A helical minibinder for a bacterial DUF3135 protein

A largely helical site on this bacterial DUF3135 domain-containing protein mixes leucines and phenylalanines with glutamines and charged side chains. A binder has to cover the oily parts without stranding polar groups away from water. The one examined here is a 68-residue minibinder.

Target sequence: MTRELNSLLARLDDVVERMPDCFNTYEFAQKLALQHQREFFAAGHSLAEQEGRLLRVLHQKIAEALASSDAVIEGALLPCVTPWGEKATSPRWHRKH

Starting binder: SLEEEKLRKLLAERREKAQEFIDIIKKEKNPKIRQELIDFRRDFVEILKNFGPLVAKILKEILKEVEN

Backbone model:
Amino acid sequence: MTRELNSLLARLDDVVERMPDCFNTYEFAQKLALQHQREFFAAGHSLAEQEGRLLRVLHQKIAEALASSDAVIEGALLPCVTPWGEKATSPRWHRKH
Amino acid sequence: SLEEEKLRKLLAERREKAQEFIDIIKKEKNPKIRQELIDFRRDFVEILKNFGPLVAKILKEILKEVEN
Repeated sequence: MTRELNSLLARLDDVVERMPDCFNTYEFAQKLALQHQREFFAAGHSLAEQEGRLLRVLHQKIAEALASSDAVIEGALLPCVTPWGEKATSPRWHRKH
Repeated sequence: SLEEEKLRKLLAERREKAQEFIDIIKKEKNPKIRQELIDFRRDFVEILKNFGPLVAKILKEILKEVEN
């Protein structure tokens, strides 16, 4: 995991606090990208040498980080629509109180 | 209108970062990596635009300013 990706994921719990009680990975990633634009771009940049489809890779890394976070509970895998308008699936994440 | 003003301030504060991202892409000498960054920036902008038509309008204005 690159230093830049670690720096982005260090913002994860801060962004969870700003989310509604329930959200999917794509809604979370959108908030993370808006709130921490430099870190988000730097994380993608750090992966560009070895990865294609950088946004998809970042969504995967973000979902893995959410699954490991003590700030959320992983719910059912549900259909959703990505910010690009594509059909996808994501766990429904629940904020802990 | 109040919500538009708050959103414009947020996006305008990020204008310097938009120029920074463009400069990073311009400095990348490896054409394969540069193309991946071009595609990534396009997708990144699309994520931000999907907050709604107001965000999309404001973001287009900011990006036009930094394009030169």

Every structure is a computed model, and every effect on binding is an estimate that no experiment has checked. Each candidate is made from and compared with the parent, the best design up to that point. Swaps are always in the binder, and target residues are marked as such.

1. What does I47M do in the second helix? It is predicted to stabilize the complex, and this candidate becomes the parent. Methionine keeps isoleucine's backbone hydrogen bond to target Q30 and its contacts with target Q30, L55 and P83, while also reaching target F40. The longer, unbranched chain probably fills this space better.

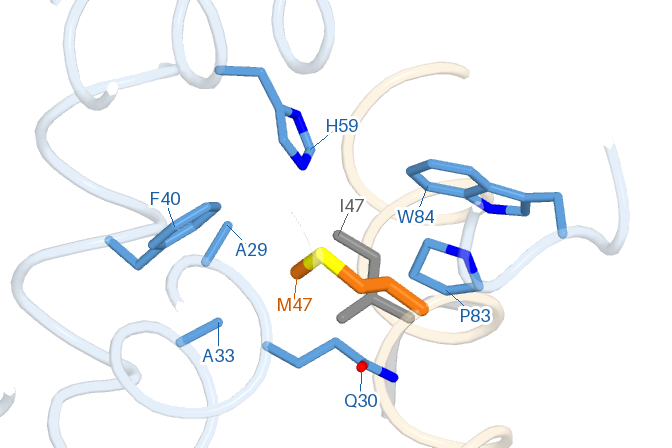
I47M is shown near target Q30, F40 and P83, with the old side chain gray, the new one orange and target residues blue. Throughout, dashed lines are the polar contacts of just the one model drawn; only those that persist from model to model count as bonds in the text.

2. How does R14P/F40L fare? The pair is predicted to destabilize the complex, so the parent stays. Binder R14 had hydrogen-bonded to target Q37, and binder F40 had nestled among target F40, F41, G44, L54, L55 and L58. The candidate cannot be placed reliably. Proline may disturb the first helix, leucine may underfill the pocket, or both.

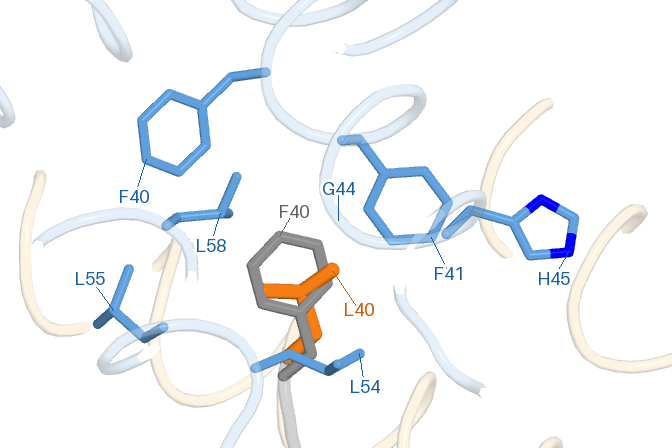
F40L is shown among target F40, F41, L54, L55 and L58.

3. What comes of F51Y, at the end of the second helix? The complex is predicted to be more stable, and the swap is carried forward. Phenylalanine lay against target Q30, K31 and L34. Tyrosine keeps the latter two contacts and adds a hydrogen bond to target K31, a plausible source of the gain.

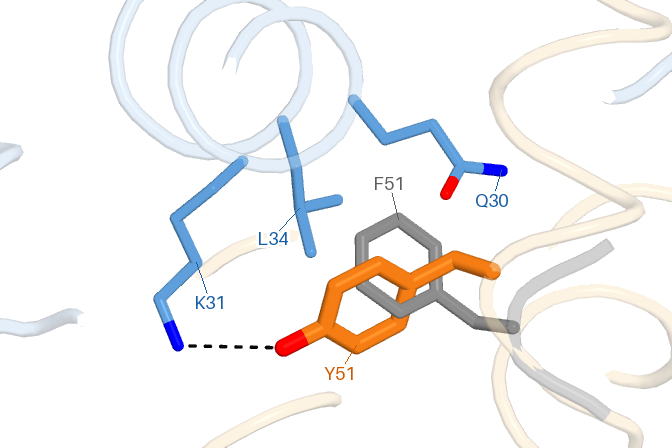
F51Y appears beside target Q30, K31 and L34.

4. What about K17V/L48M? Together they are predicted to stabilize the complex, giving a new parent. In the first helix, valine removes a positive charge close to target R38 and adds contact with target F41. In the second, methionine stays on target L34 while trading target A33 for Q30. Relief of charge repulsion may help, but neither swap is tested alone.

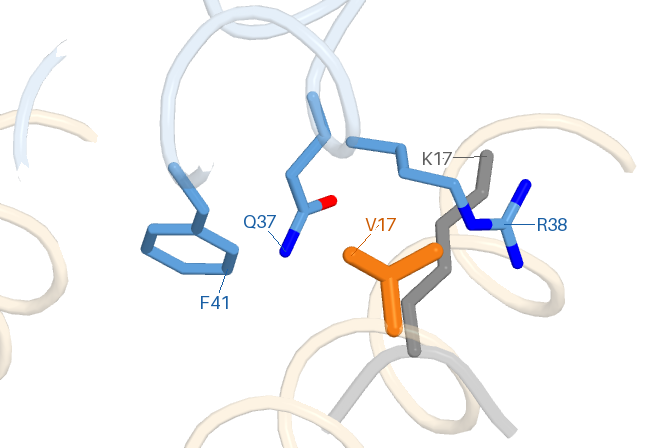
K17V is drawn with target Q37, R38 and F41.

5. How does the second helix take D43S? The swap is predicted to destabilize the complex and is dropped. Serine keeps aspartate's contact with target L55 and adds both packing and a backbone hydrogen bond with target W84. These contacts do not explain the loss, though the missing negative charge may matter.

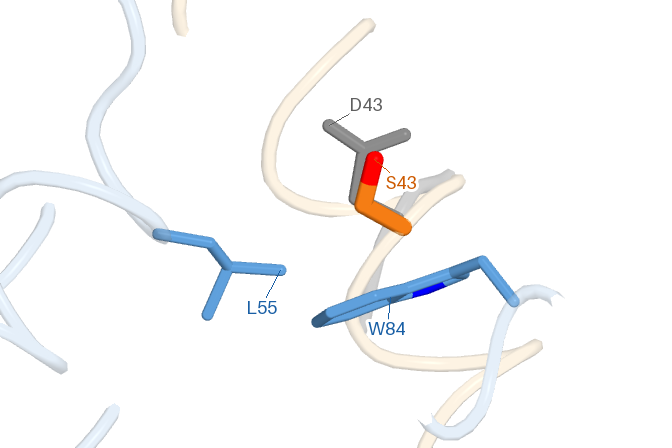
D43S is shown with target L55 and W84.

6. What follows from F40Q/D43F? A large destabilization is predicted, and the parent stands. Polar glutamine replaces the ring in the target's hydrophobic pocket, while a bulky ring replaces the aspartate beside target L55. No dependable arrangement of the complex emerges, and either swap could be responsible.

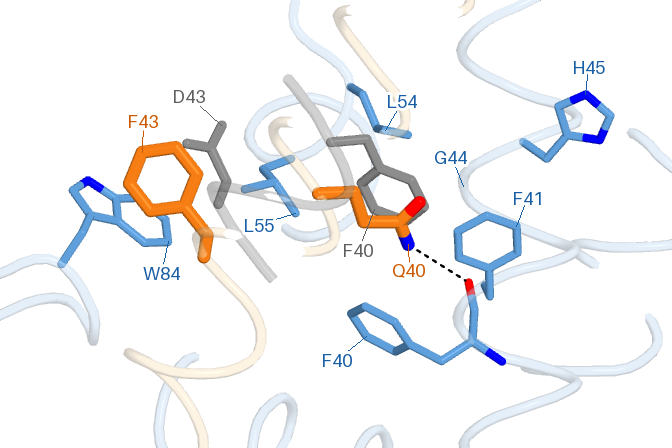
F40Q/D43F appears with target F40, F41, L54, L55 and W84.

7. And F40I on its own? It is predicted to destabilize the complex greatly and is not kept. The binder's placement is uncertain, so new contacts cannot be read. Isoleucine is hydrophobic, but its short, branched chain presumably cannot span the pocket from target F41 to L58 as phenylalanine does.

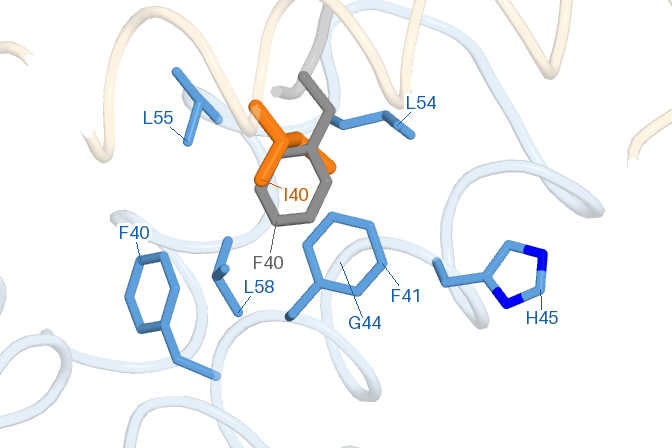
F40I is drawn among target F40, F41, G44, L54 and L58.

8. What does D43L do alone? The prediction is again a much less stable complex, leaving the parent in place. Aspartate's neighbor, target L55, might seem to invite another leucine, yet the model finds no convincing fit. A hydrophobic neighbor apparently does not make this a position for an oily side chain.

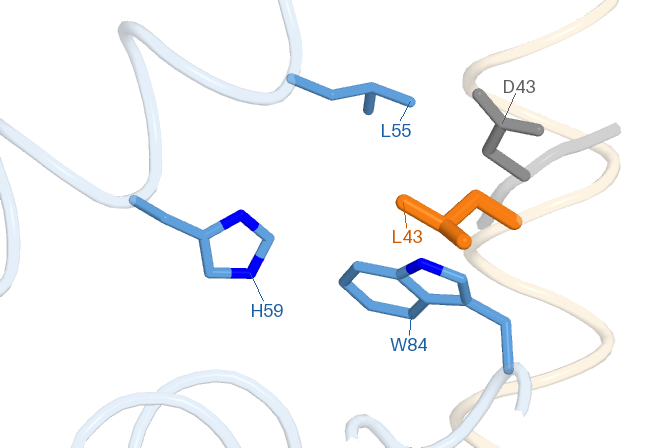
D43L is shown near target L55, H59 and W84.

9. Does L10M, in the first helix, change anything? Predicted stability is about the same, so the parent is retained. Leucine only grazes target L34, whereas methionine rests against it. The extra contact may be too peripheral to count.

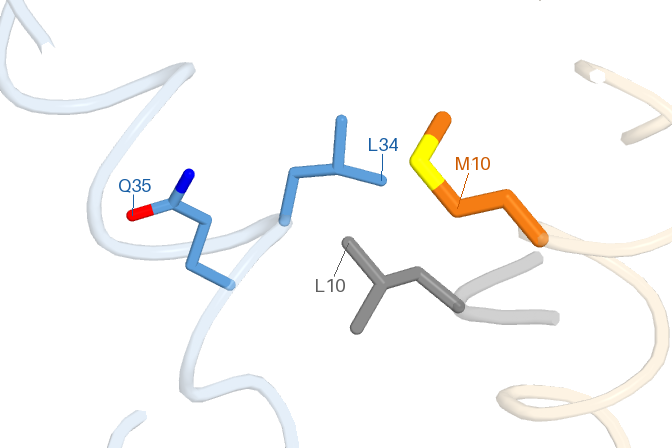
L10M appears next to target L34 and Q35.

10. How about I24L, farther along that helix? It is predicted to leave stability essentially unchanged and is set aside. Both isomers touch target H45, which suggests that this contact tolerates either branching pattern.

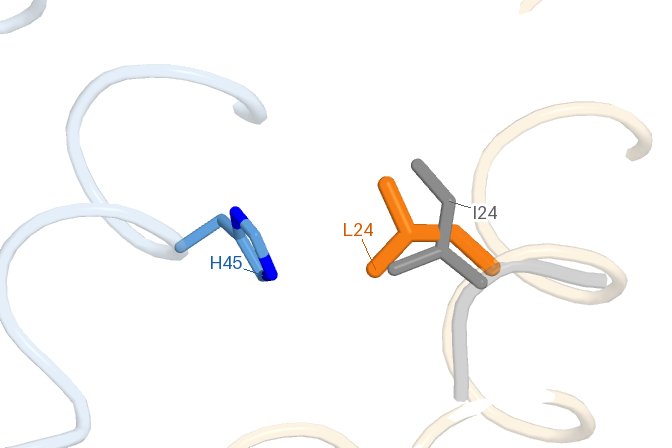
I24L is drawn beside target H45.

11. What is the effect of Y51F/L59Y? The pair is predicted to be roughly neutral, and the parent stays. Binder Y51 now touches only target Q30, without its earlier hydrogen bond, and phenylalanine adds contact with target L34. In the third helix, L59 had no lasting target contact, while tyrosine hydrogen-bonds to target Q37. These additions bring no evident net benefit.

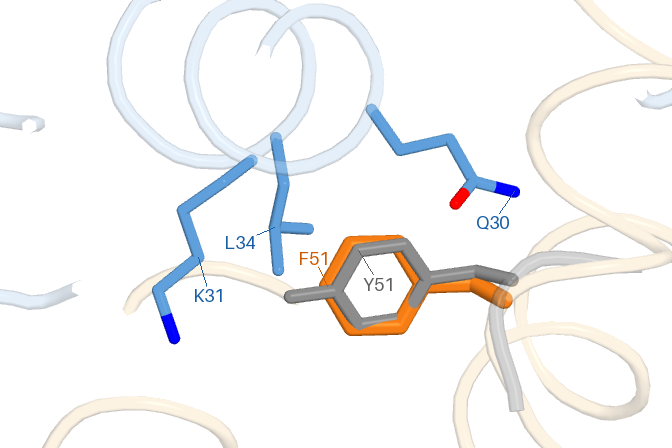
Y51F is shown with target Q30, K31 and L34.

12. Where does E36Y/D43V lead? It is predicted to destabilize the complex severely and is discarded. Binder E36, in the second helix, had brushed target residues E51 through L54, and binder D43 had touched target L55. There is no trustworthy model of the new contacts. Valine's resemblance to the leucine of candidate 8 makes it a suspect, but tyrosine cannot be cleared.

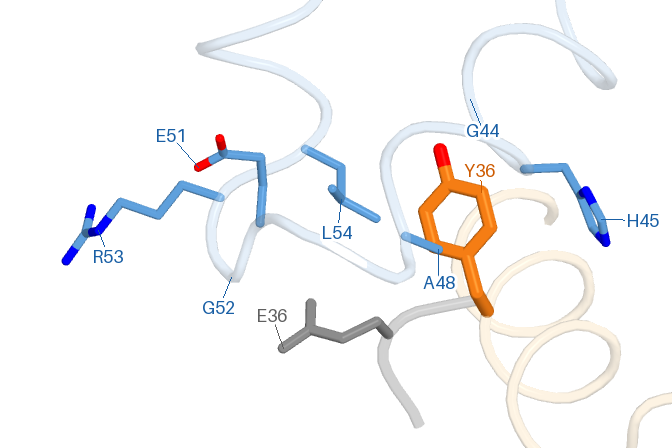
E36Y appears near target A48, E51, G52, R53 and L54.

13. What happens with E36K/L59Y? Little change in stability is predicted, and neither swap is kept here. Where glutamate skimmed the target's loop, lysine hydrogen-bonds to the backbone of target A48, Q50 and G52. Tyrosine scarcely reaches target Q37. Binder D43 gains a salt bridge to target R53, while binder L37 loses target A48. The new polar bonds may only repay the cost of displacing water.

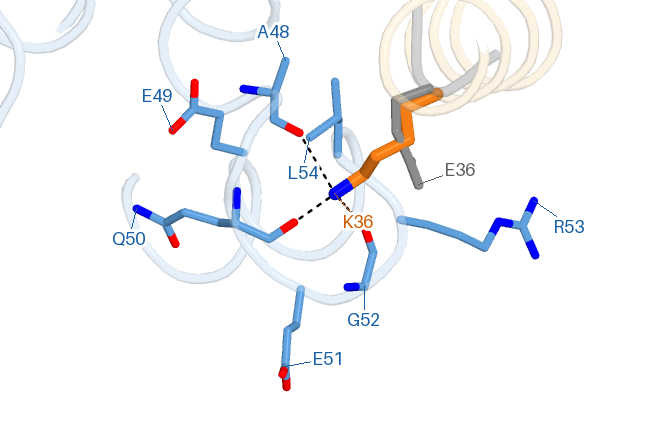
E36K is drawn with target A48, Q50, G52 and L54.

14. How does E36K/R41V/Y51F compare? This trio is predicted to stabilize the complex and becomes the parent. Lysine hydrogen-bonds to the backbone of target A48 and E51, and phenylalanine covers target K31 and L34 as well as Q30. Binder position 41 makes no consistent target contact as either arginine or valine. The other two swaps each appeared in neutral candidates, so the gain could reflect their combination or an indirect effect of valine.

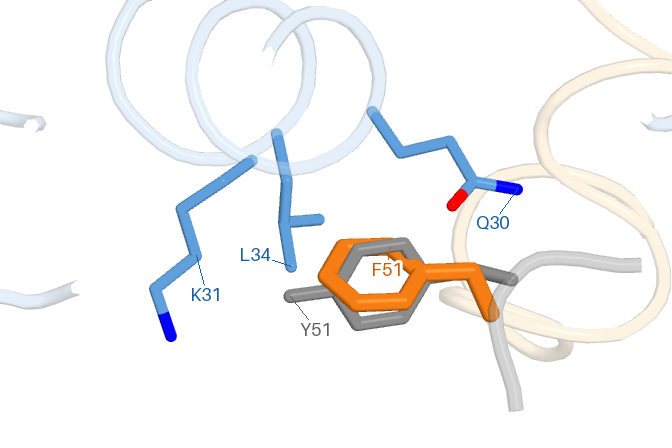
Y51F is shown against target Q30, K31 and L34.

15. What does G52Q/L59Y bring? A more stable complex is predicted, and both swaps are carried forward. Glutamine, in a binder loop, reaches target L34 where glycine had no regular partner. Tyrosine keeps leucine's contact with target F41 in this parent and adds a hydrogen bond to target Q37. L59Y was also part of two neutral candidates, so glutamine or the changed surroundings may be contributing.

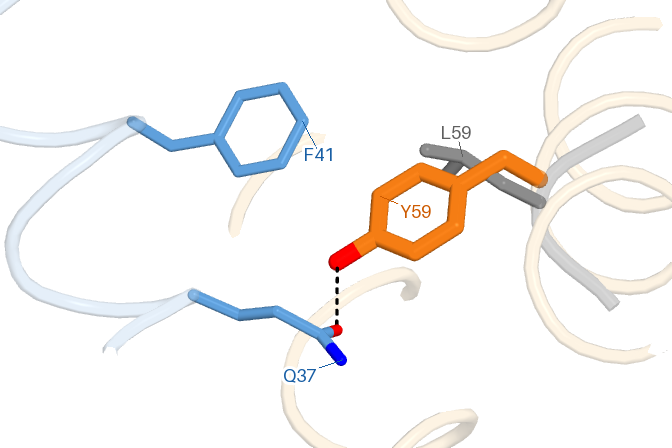
L59Y appears with target Q37 and F41.

16. What results from L37P/Q52M? The swaps are predicted to destabilize the complex, and the parent is kept. Proline still touches target H45 and methionine still touches target L34, although binder I24 loses its contact with target H45. Proline lacks the backbone hydrogen that a helix uses for bonding and may strain the second helix, but its effect is not isolated.

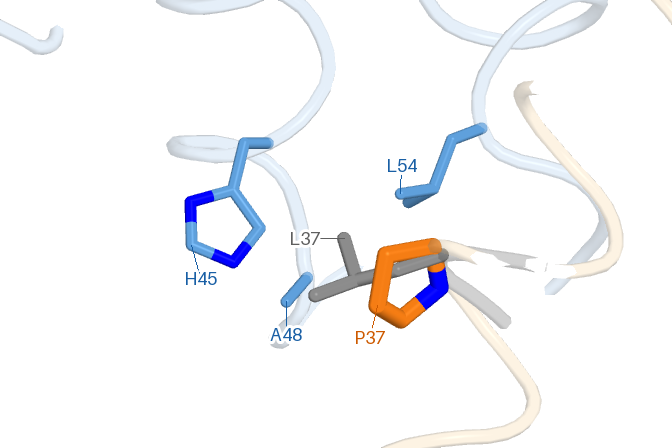
L37P is drawn near target H45, A48 and L54.

17. What does V17E do in the first helix? The complex is predicted to be about as stable as before, so valine stays. Glutamate preserves the contacts with target Q37 and R38 and forms a salt bridge to the latter. That arginine already pairs with binder E20, which may limit the value of another acid.

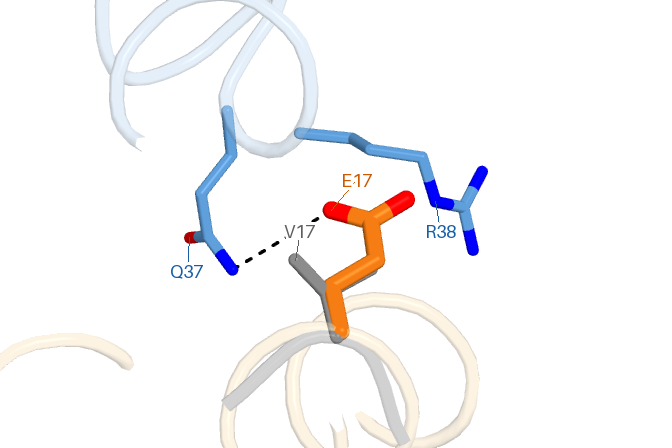
V17E is shown beside target Q37 and R38.

The best design overall is candidate 15, predicted to form a far more stable complex than the starting binder, with a confidently modeled interface. It carries K17V/E36K/R41V/I47M/L48M/G52Q/L59Y, with position 51 back at phenylalanine.

Final binder: SLEEEKLRKLLAERREVAQEFIDIIKKEKNPKIRQKLIDFVRDFVEMMKNFQPLVAKIYKEILKEVEN

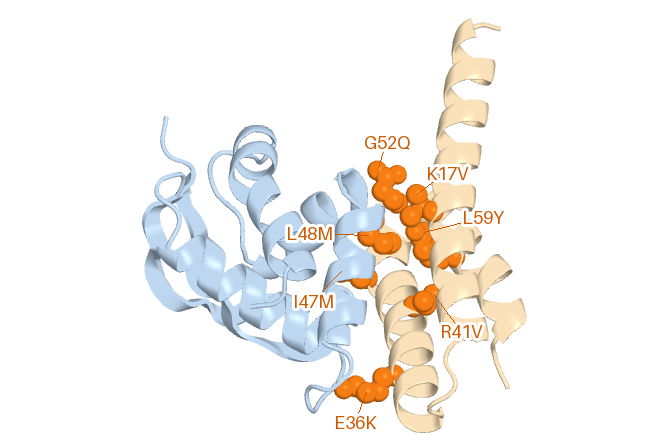
The whole final complex shows the target in pale blue, the binder in pale orange and the side chains that differ from the start as orange spheres.

What does this target want from a binder? The predictions favor an interface built on the second helix, with phenylalanine at binder position 40 filling the hydrophobic pocket and binder F44 alongside. They favor methionine at 47, reaching target F40, and aspartate at 43, which pairs with target R53 in the final model. Position 51 accepts either phenylalanine or tyrosine near target Q30, K31 and L34.

Around that core, the favored design meets target R38 with an acid at binder position 20 and no positive charge at 17, where valine and glutamate do about equally well. It also has lysine at 36 facing the target's loop backbone, methionine at 48 and glutamine at 52 on target L34, and tyrosine at 59 by target Q37 and F41, though these are supported only in combinations. The predictions argue against smaller or polar replacements at binder position 40, against giving up the aspartate at 43, especially for a hydrophobic residue, and, less directly, against prolines within the helices.